# A nanobody interface on a Cof-type HAD-IIB family hydrolase

The surface covered by the nanobody lay mainly in the C-terminal part of the target, a Cof-type HAD-IIB family hydrolase from Bacilli, where strands, loops and helices presented both hydrophobic and charged groups. All structures and binding effects described here were computed, not measured.

Target sequence: MPKLLLLDIDGTLLDSHKKLPESAKQALRQARLNGHDLAIATGRGPFMIKEILEELEIDTYITFNGQYISHKGETVHKEAVDTEMLKEIYKYAEKQNHPLVFMNEEKMISSIDYHPDIDESIKTLKIPHPEMEEDFHLNNEIYQALVFCEKDEEQQYHDTFKEVDFVRWHRVSCDITPKGGSKASGIKHLIRATGHAIEDTIAFGDGLNDLLMMDVAGFSVAMENGHEETKKRASYVTGHVDHDGLANAFKYLKLI

Starting nanobody: EVQLVESGGGLVQTGGSLRLSCTASGSLSSFKLMGWYRQVPGTQYELVAGISSNGFTLYEDSVKGRFTISRDNAKNTLYLQMNSLKPEDTGMYYCAGQEGARAEPSWGQGTQVTVSS

Modelled complex:
Amino acid sequence: MPKLLLLDIDGTLLDSHKKLPESAKQALRQARLNGHDLAIATGRGPFMIKEILEELEIDTYITFNGQYISHKGETVHKEAVDTEMLKEIYKYAEKQNHPLVFMNEEKMISSIDYHPDIDESIKTLKIPHPEMEEDFHLNNEIYQALVFCEKDEEQQYHDTFKEVDFVRWHRVSCDITPKGGSKASGIKHLIRATGHAIEDTIAFGDGLNDLLMMDVAGFSVAMENGHEETKKRASYVTGHVDHDGLANAFKYLKLI
Amino acid sequence: EVQLVESGGGLVQTGGSLRLSCTASGSLSSFKLMGWYRQVPGTQYELVAGISSNGFTLYEDSVKGRFTISRDNAKNTLYLQMNSLKPEDTGMYYCAGQEGARAEPSWGQGTQVTVSS
């Protein structure tokens, strides 16, 4: 029976040096040759994974933690942050001197030409400081935004804007996402398009944002380098990402 | 503590069929993964067929297409339908369940399957 393989990126596909291990590449190619389908499941946006998609010839992905889902070049699900909510956040953040970044499926755009917090944090993703475009969030559907503030400035956003989630990913930045999206809900949207039954899905991950995916997939694999709660929820724990963990999981599951 | 009890083993001719049952003293729904394992003399235990709580199934290559694992949560019973049996399928078959990847497995006592030529 053909399986749908749902692959997290950081700590699962990419090793601790942000490189795609050769063993993982070969395992993925062989699994595809054996008739299995591959999909990326990530918190990253589509434009942030283009090289991985091209190298692995993957045309199916759950991005922005479920907010934007594509299958064979077609958008099968999208859920943008409310535009009026973004307007309110923008006004509030300007008053606090907190810059913003907005993302759609194609690019990342800054609210300001340059800010050291944007530069410092975004470069950890190996992306240059985004260009500025004043009305980008008004003229485009936004699937993820960032506010740049420190931890002690975060609570005011939670108190003021209850219709979105604020999730810190860096000392100087929080993600802004719609409530209710997840990799898990993304799986359900995706399989309606692909035709797989949920029991024929296999999820591979390592982080806390994979917990719900571990619960809903037909079978789940946690990496040894993953969070302890994620490993407890998984059907199987494979080796470390730096020690052929993904390829070994593929052998265990008879995908190769 | 959930107890697992196998039944349905026995002697059968090549090409025959057997249905193994594994009845649990408690709910099967607590097991993230259940399976049938066999011990071939001189080797370690091998997973013959597995089934997850969400219905994912996995088969050892030599039994794929001939064996079918299933579960009936209402009866707290795991099944292994074995068709087109071969002498190589001879062994002790064990039912096992695991609440998660890090949990200690619960094992049954085993049931003997013997396939004569």

Residues were numbered sequentially along each chain, without an antibody numbering scheme. Each variant was compared with the parent sequence, the best design at that point.

## The CDR2 face

Binder Phe56 to Ile, combined with Tyr59 to His, was predicted to be strongly unfavorable for binding. In the parent sequence, Phe56 lay against target Lys3, Ile202, Gly218, Phe219 and Leu253, whereas Tyr59 only grazed target Lys254. The variant could not be placed reliably on the target. Loss of the flat aromatic ring was a plausible cause, but the mutations were not separated.

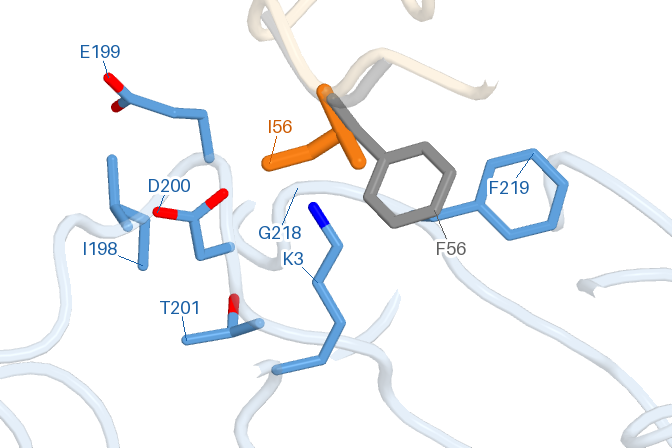
Phe56 to Ile, overlaid on the parent pose near target Lys3, Gly218 and Phe219, with the old side chain gray, the new one orange and target residues blue. Here and below, any dashes link polar atoms that lie close in one sampled model; only those that persist from model to model count as bonds in the text.

With binder Phe56 to Trp alone, the complex was expected to be much less stable. No dependable binding mode emerged. Tryptophan preserved aromatic character, so its larger ring may have fitted poorly against target Ile202 and Phe219 in this sequence context.

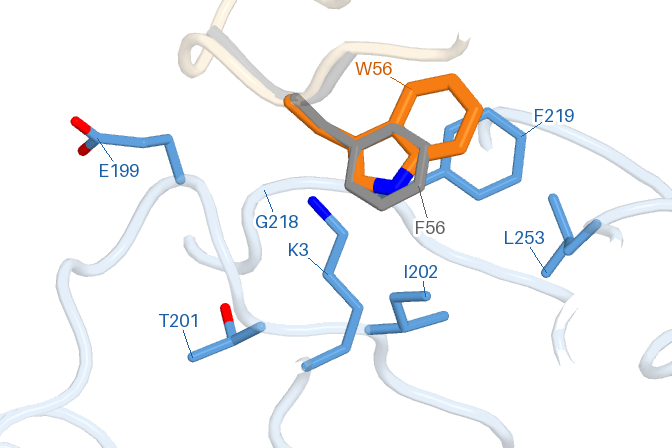
Phe56 to Trp, with target Lys3, Ile202, Phe219 and Leu253.

## Polar positions in CDR2 and CDR3

Binder Ser52 to Asn together with Arg102 to Asn was predicted to be sharply affinity-reducing. Ser52 had hydrogen-bonded to the backbone of target Gly218, and Arg102, in CDR3, had formed a salt bridge with target Glu224. The variant's placement was uncertain. Either a longer side chain beside the target backbone or the missing charge could have been responsible.

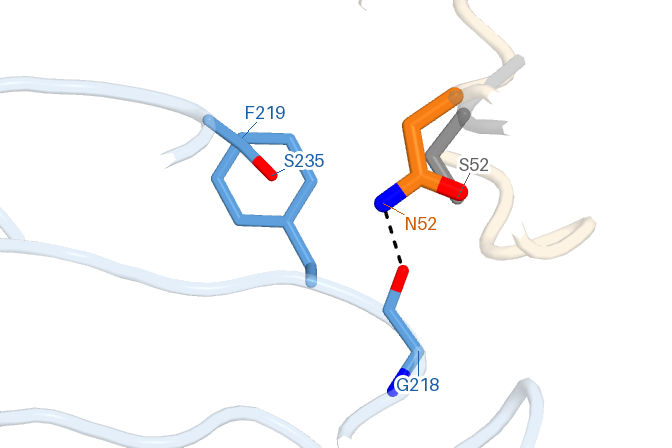
Ser52 to Asn, with target Gly218, Phe219 and Ser235.

Changing binder Arg102 to Gly produced a decline in predicted binding. The model no longer settled on a pose. Although the arginine had been close to the like charge of target Lys231, the result suggested that its pairing with Glu224, or its influence on loop shape, outweighed that repulsion.

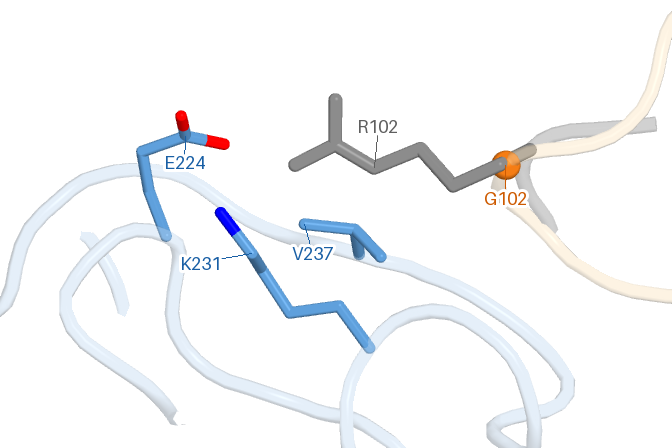
Arg102 to Gly, with target Glu224, Lys231 and Val237.

Binder Tyr59 to Asp was computed to be roughly neutral for binding. The tyrosine's marginal contact with target Lys254 gave way to no persistent contact, as might be expected at the edge of an interface. Binder Lys32 gained a salt bridge to target Asp215 without evident net benefit, and the parent sequence was retained.

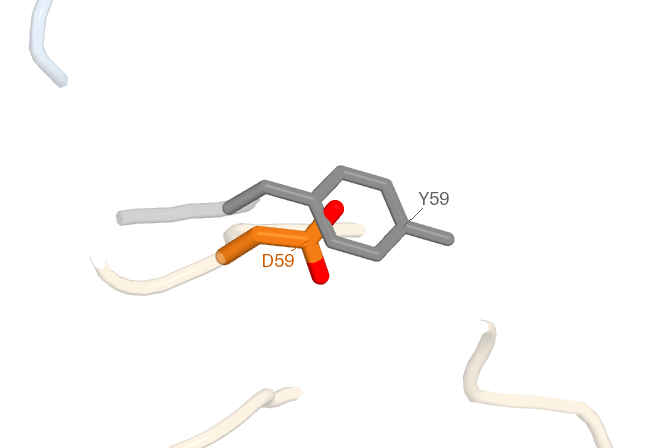
Tyr59 to Asp, with no target residue close enough to be drawn.

## CDR1 and the CDR3 backbone

When the binder acquired Leu33 to Trp in CDR1, the modelled complex became more stable. Leucine had scarcely reached target Phe219, whereas tryptophan packed against it, probably filling space that the smaller residue had left open. Binder Arg102 also came to rest against target Lys231. This variant became the parent sequence.

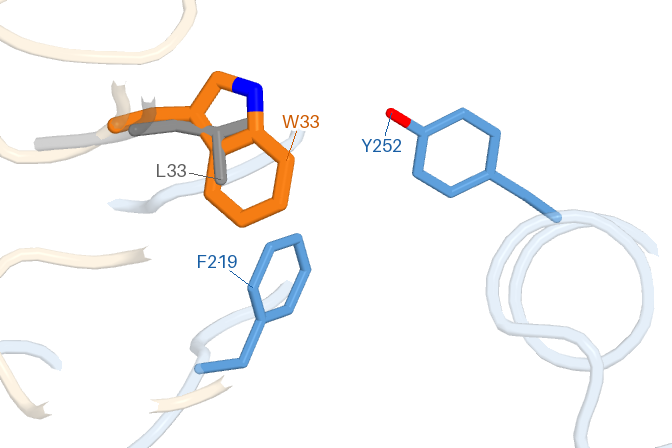
Leu33 to Trp, with target Phe219 and Tyr252.

Binder Ala101 to Gly, in CDR3, was predicted to be affinity-enhancing. Glycine kept the backbone hydrogen bond to target Ala234 but gave up alanine's packing on target Tyr236 and Val237. Binder Trp33 gained a hydrogen bond to target Tyr252, while binder Lys32 lost its backbone bond to target Met214 and its packing on Ala234 and Ser235. Removing the methyl group may have let the nanobody settle differently. The mutation was carried forward.

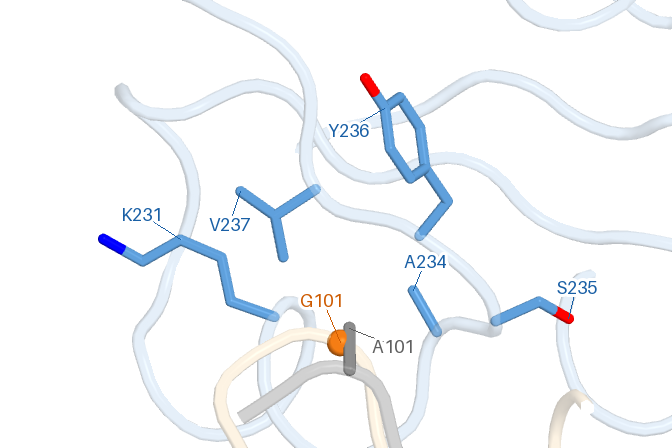
Ala101 to Gly, with target Ala234, Tyr236 and Val237.

## The tip of CDR2

Binder Phe56 to Trp, now introduced alongside Trp33 and Gly101, led to a large decline in predicted binding. The contacts of Phe56 around target Ile202 and Phe219 were again replaced by no well-defined interface. The mutations in the other loops had apparently not made room for the larger ring.

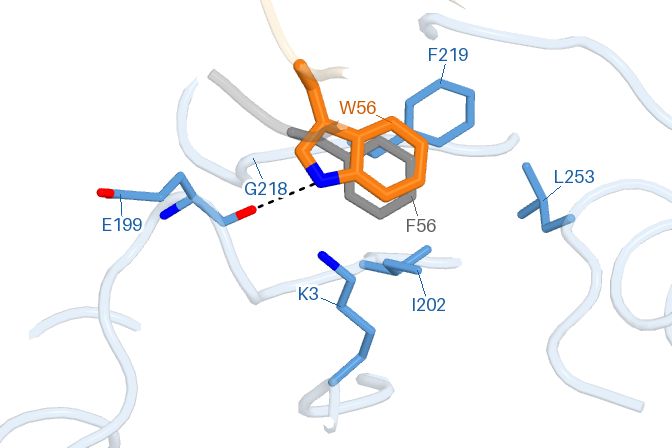
Phe56 to Trp, with target Glu199, Ile202, Gly218 and Phe219.

Binder Asn54 to Lys paired with Phe56 to Trp was predicted to be favorable for binding. Lys54 preserved asparagine's hydrogen bonds to the backbone of target Asp215 and Ala217, but not its packing on Ala217 and Gly218. Trp56 stayed against target Ile202 and Phe219, left Lys3, Gly218 and Leu253, and hydrogen-bonded to the backbone of Glu199. Binder Trp33 added packing on target Tyr236 and Tyr252, and binder Lys32 regained target Ser235. Meanwhile, binder Ser52 and Gly101 lost their hydrogen bonds, and Arg102 its salt bridge.

Because Trp56 alone had been detrimental in the same parent sequence, its benefit, if any, depended on Lys54. The long, flexible lysine perhaps held the target backbone while allowing the loop to shift. Lys54 was not tested alone, and both mutations were carried forward.

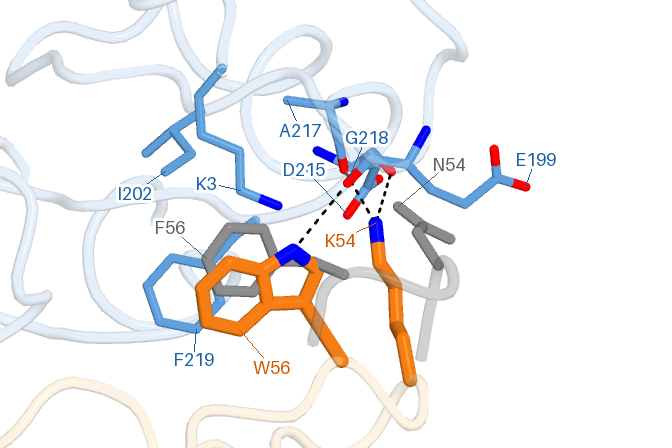
Asn54 to Lys and Phe56 to Trp, with target Glu199, Ile202, Asp215, Ala217 and Phe219.

## Contacts around target Tyr236 and Tyr252

With binder Leu58 to Gln, the complex was expected to be far less stable. Leu58 had rested on target Leu253 and Lys254, and the variant had no reliable orientation. A polar amide was probably a poor substitute against these aliphatic surfaces.

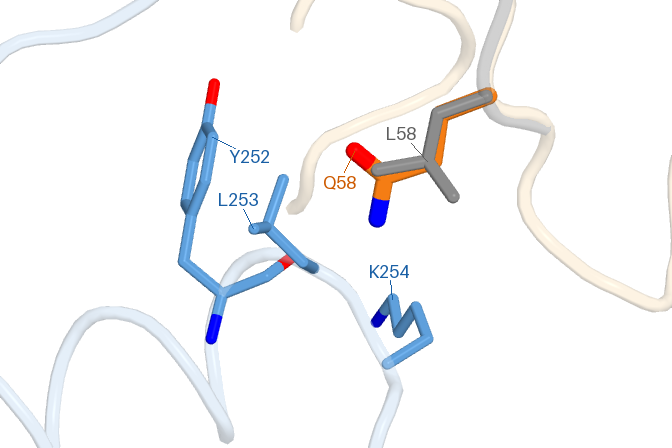
Leu58 to Gln, overlaid on the parent pose, with target Tyr252, Leu253 and Lys254.

Reverting binder Gly101 to Ala was predicted to be strongly affinity-reducing. Glycine lay only lightly against target Lys231, Lys232 and Val237, yet restoring the methyl group left the complex poorly defined. Alanine had been accommodated in the starting design, so the rearranged interface may have required glycine's small size or backbone freedom.

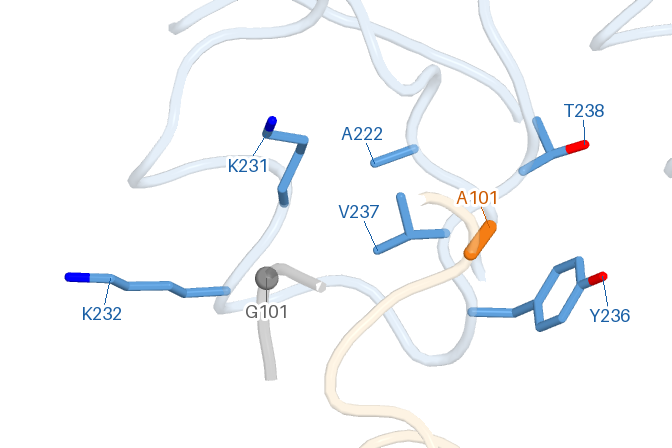
Gly101 to Ala, overlaid on the parent pose, with target Lys231, Lys232, Tyr236 and Val237.

Changing binder Leu58 to Asn and Gly100 to Ala caused a steep fall in predicted binding. No convincing pose remained. Asparagine, like glutamine, replaced the hydrophobic partner of target Leu253 with an amide. Gly100 had only brushed target Lys232, and its contribution could not be isolated.

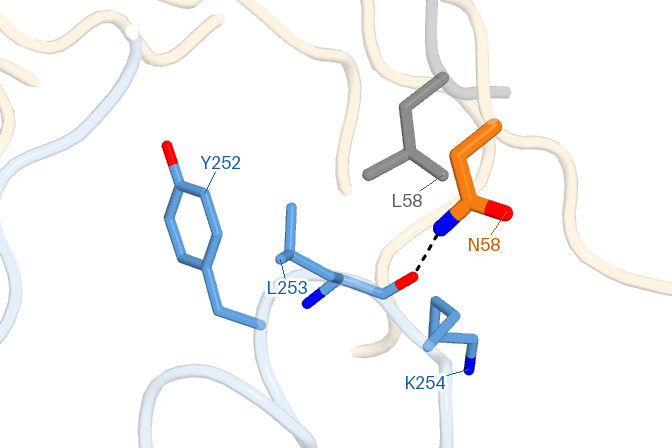
Leu58 to Asn, with target Tyr252, Leu253 and Lys254.

Reverting binder Trp33 to Leu was computed to be highly unfavorable for binding. Trp33 had packed among target Phe219, Tyr236 and Tyr252 and hydrogen-bonded to Tyr252. Leucine, which sufficed for the starting pose, now gave no trustworthy one, suggesting that the interface had come to rely on the indole ring.

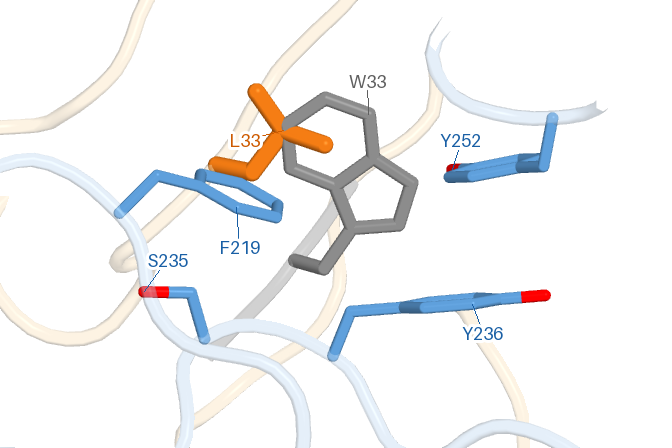
Trp33 to Leu, with target Phe219, Tyr236 and Tyr252.

When the binder acquired Ser52 to Trp and Gly100 to Ala, the modelled complex was much less stable. Ser52 had sat against target Phe219 and Gly100 beside target Lys232, but the variant's position could not be established. Crowding near Phe219 was plausible, although the alanine might also have contributed.

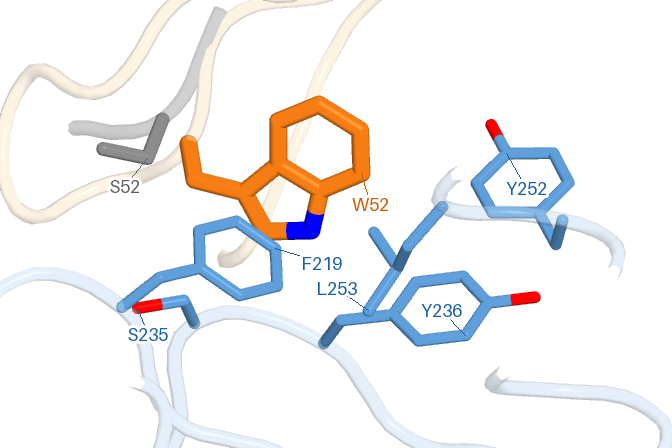
Ser52 to Trp, overlaid on the parent pose, with target Phe219, Tyr236 and Tyr252.

## The interface as a whole

The best design carried Leu33 to Trp, Asn54 to Lys, Phe56 to Trp and Ala101 to Gly. Its interface was confidently modelled, and its predicted binding far exceeded that of the starting nanobody.

Final nanobody: EVQLVESGGGLVQTGGSLRLSCTASGSLSSFKWMGWYRQVPGTQYELVAGISSKGWTLYEDSVKGRFTISRDNAKNTLYLQMNSLKPEDTGMYYCAGQEGGRAEPSWGQGTQVTVSS

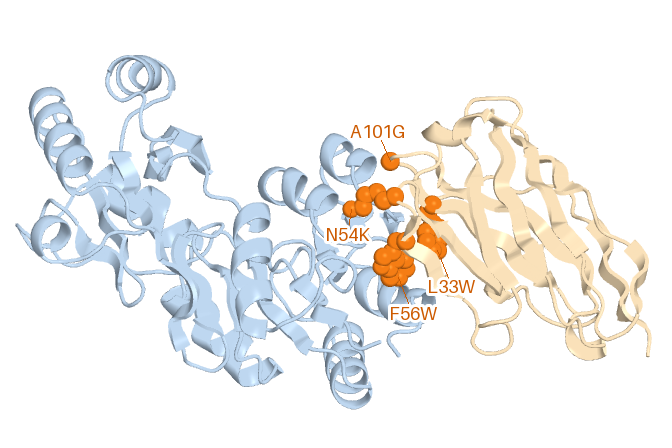
The final complex, with the target pale blue, the binder pale orange and side chains differing from the start as orange spheres.

The predictions favored a large aromatic residue at binder position 33, set among target Phe219, Tyr236 and Tyr252, with binder framework residues Tyr37 and Leu47 also contacting Tyr252. In CDR2 they favored hydrophobic Leu58 against target Leu253, and Lys54 and Trp56 as a pair, bonding to the target backbone and covering Ile202 and Phe219. In CDR3 they favored glycine at 101, with binder Gln98 and Ala103 engaging the target strand at Tyr236 and Val237.

They argued against Trp56 without Lys54, amides at 58, leucine at 33 and removal of the Arg102 side chain, the last tested only while its salt bridge was present. Enlarging binder Ser52 or Gly100 was also disfavored, but only in combination with other mutations.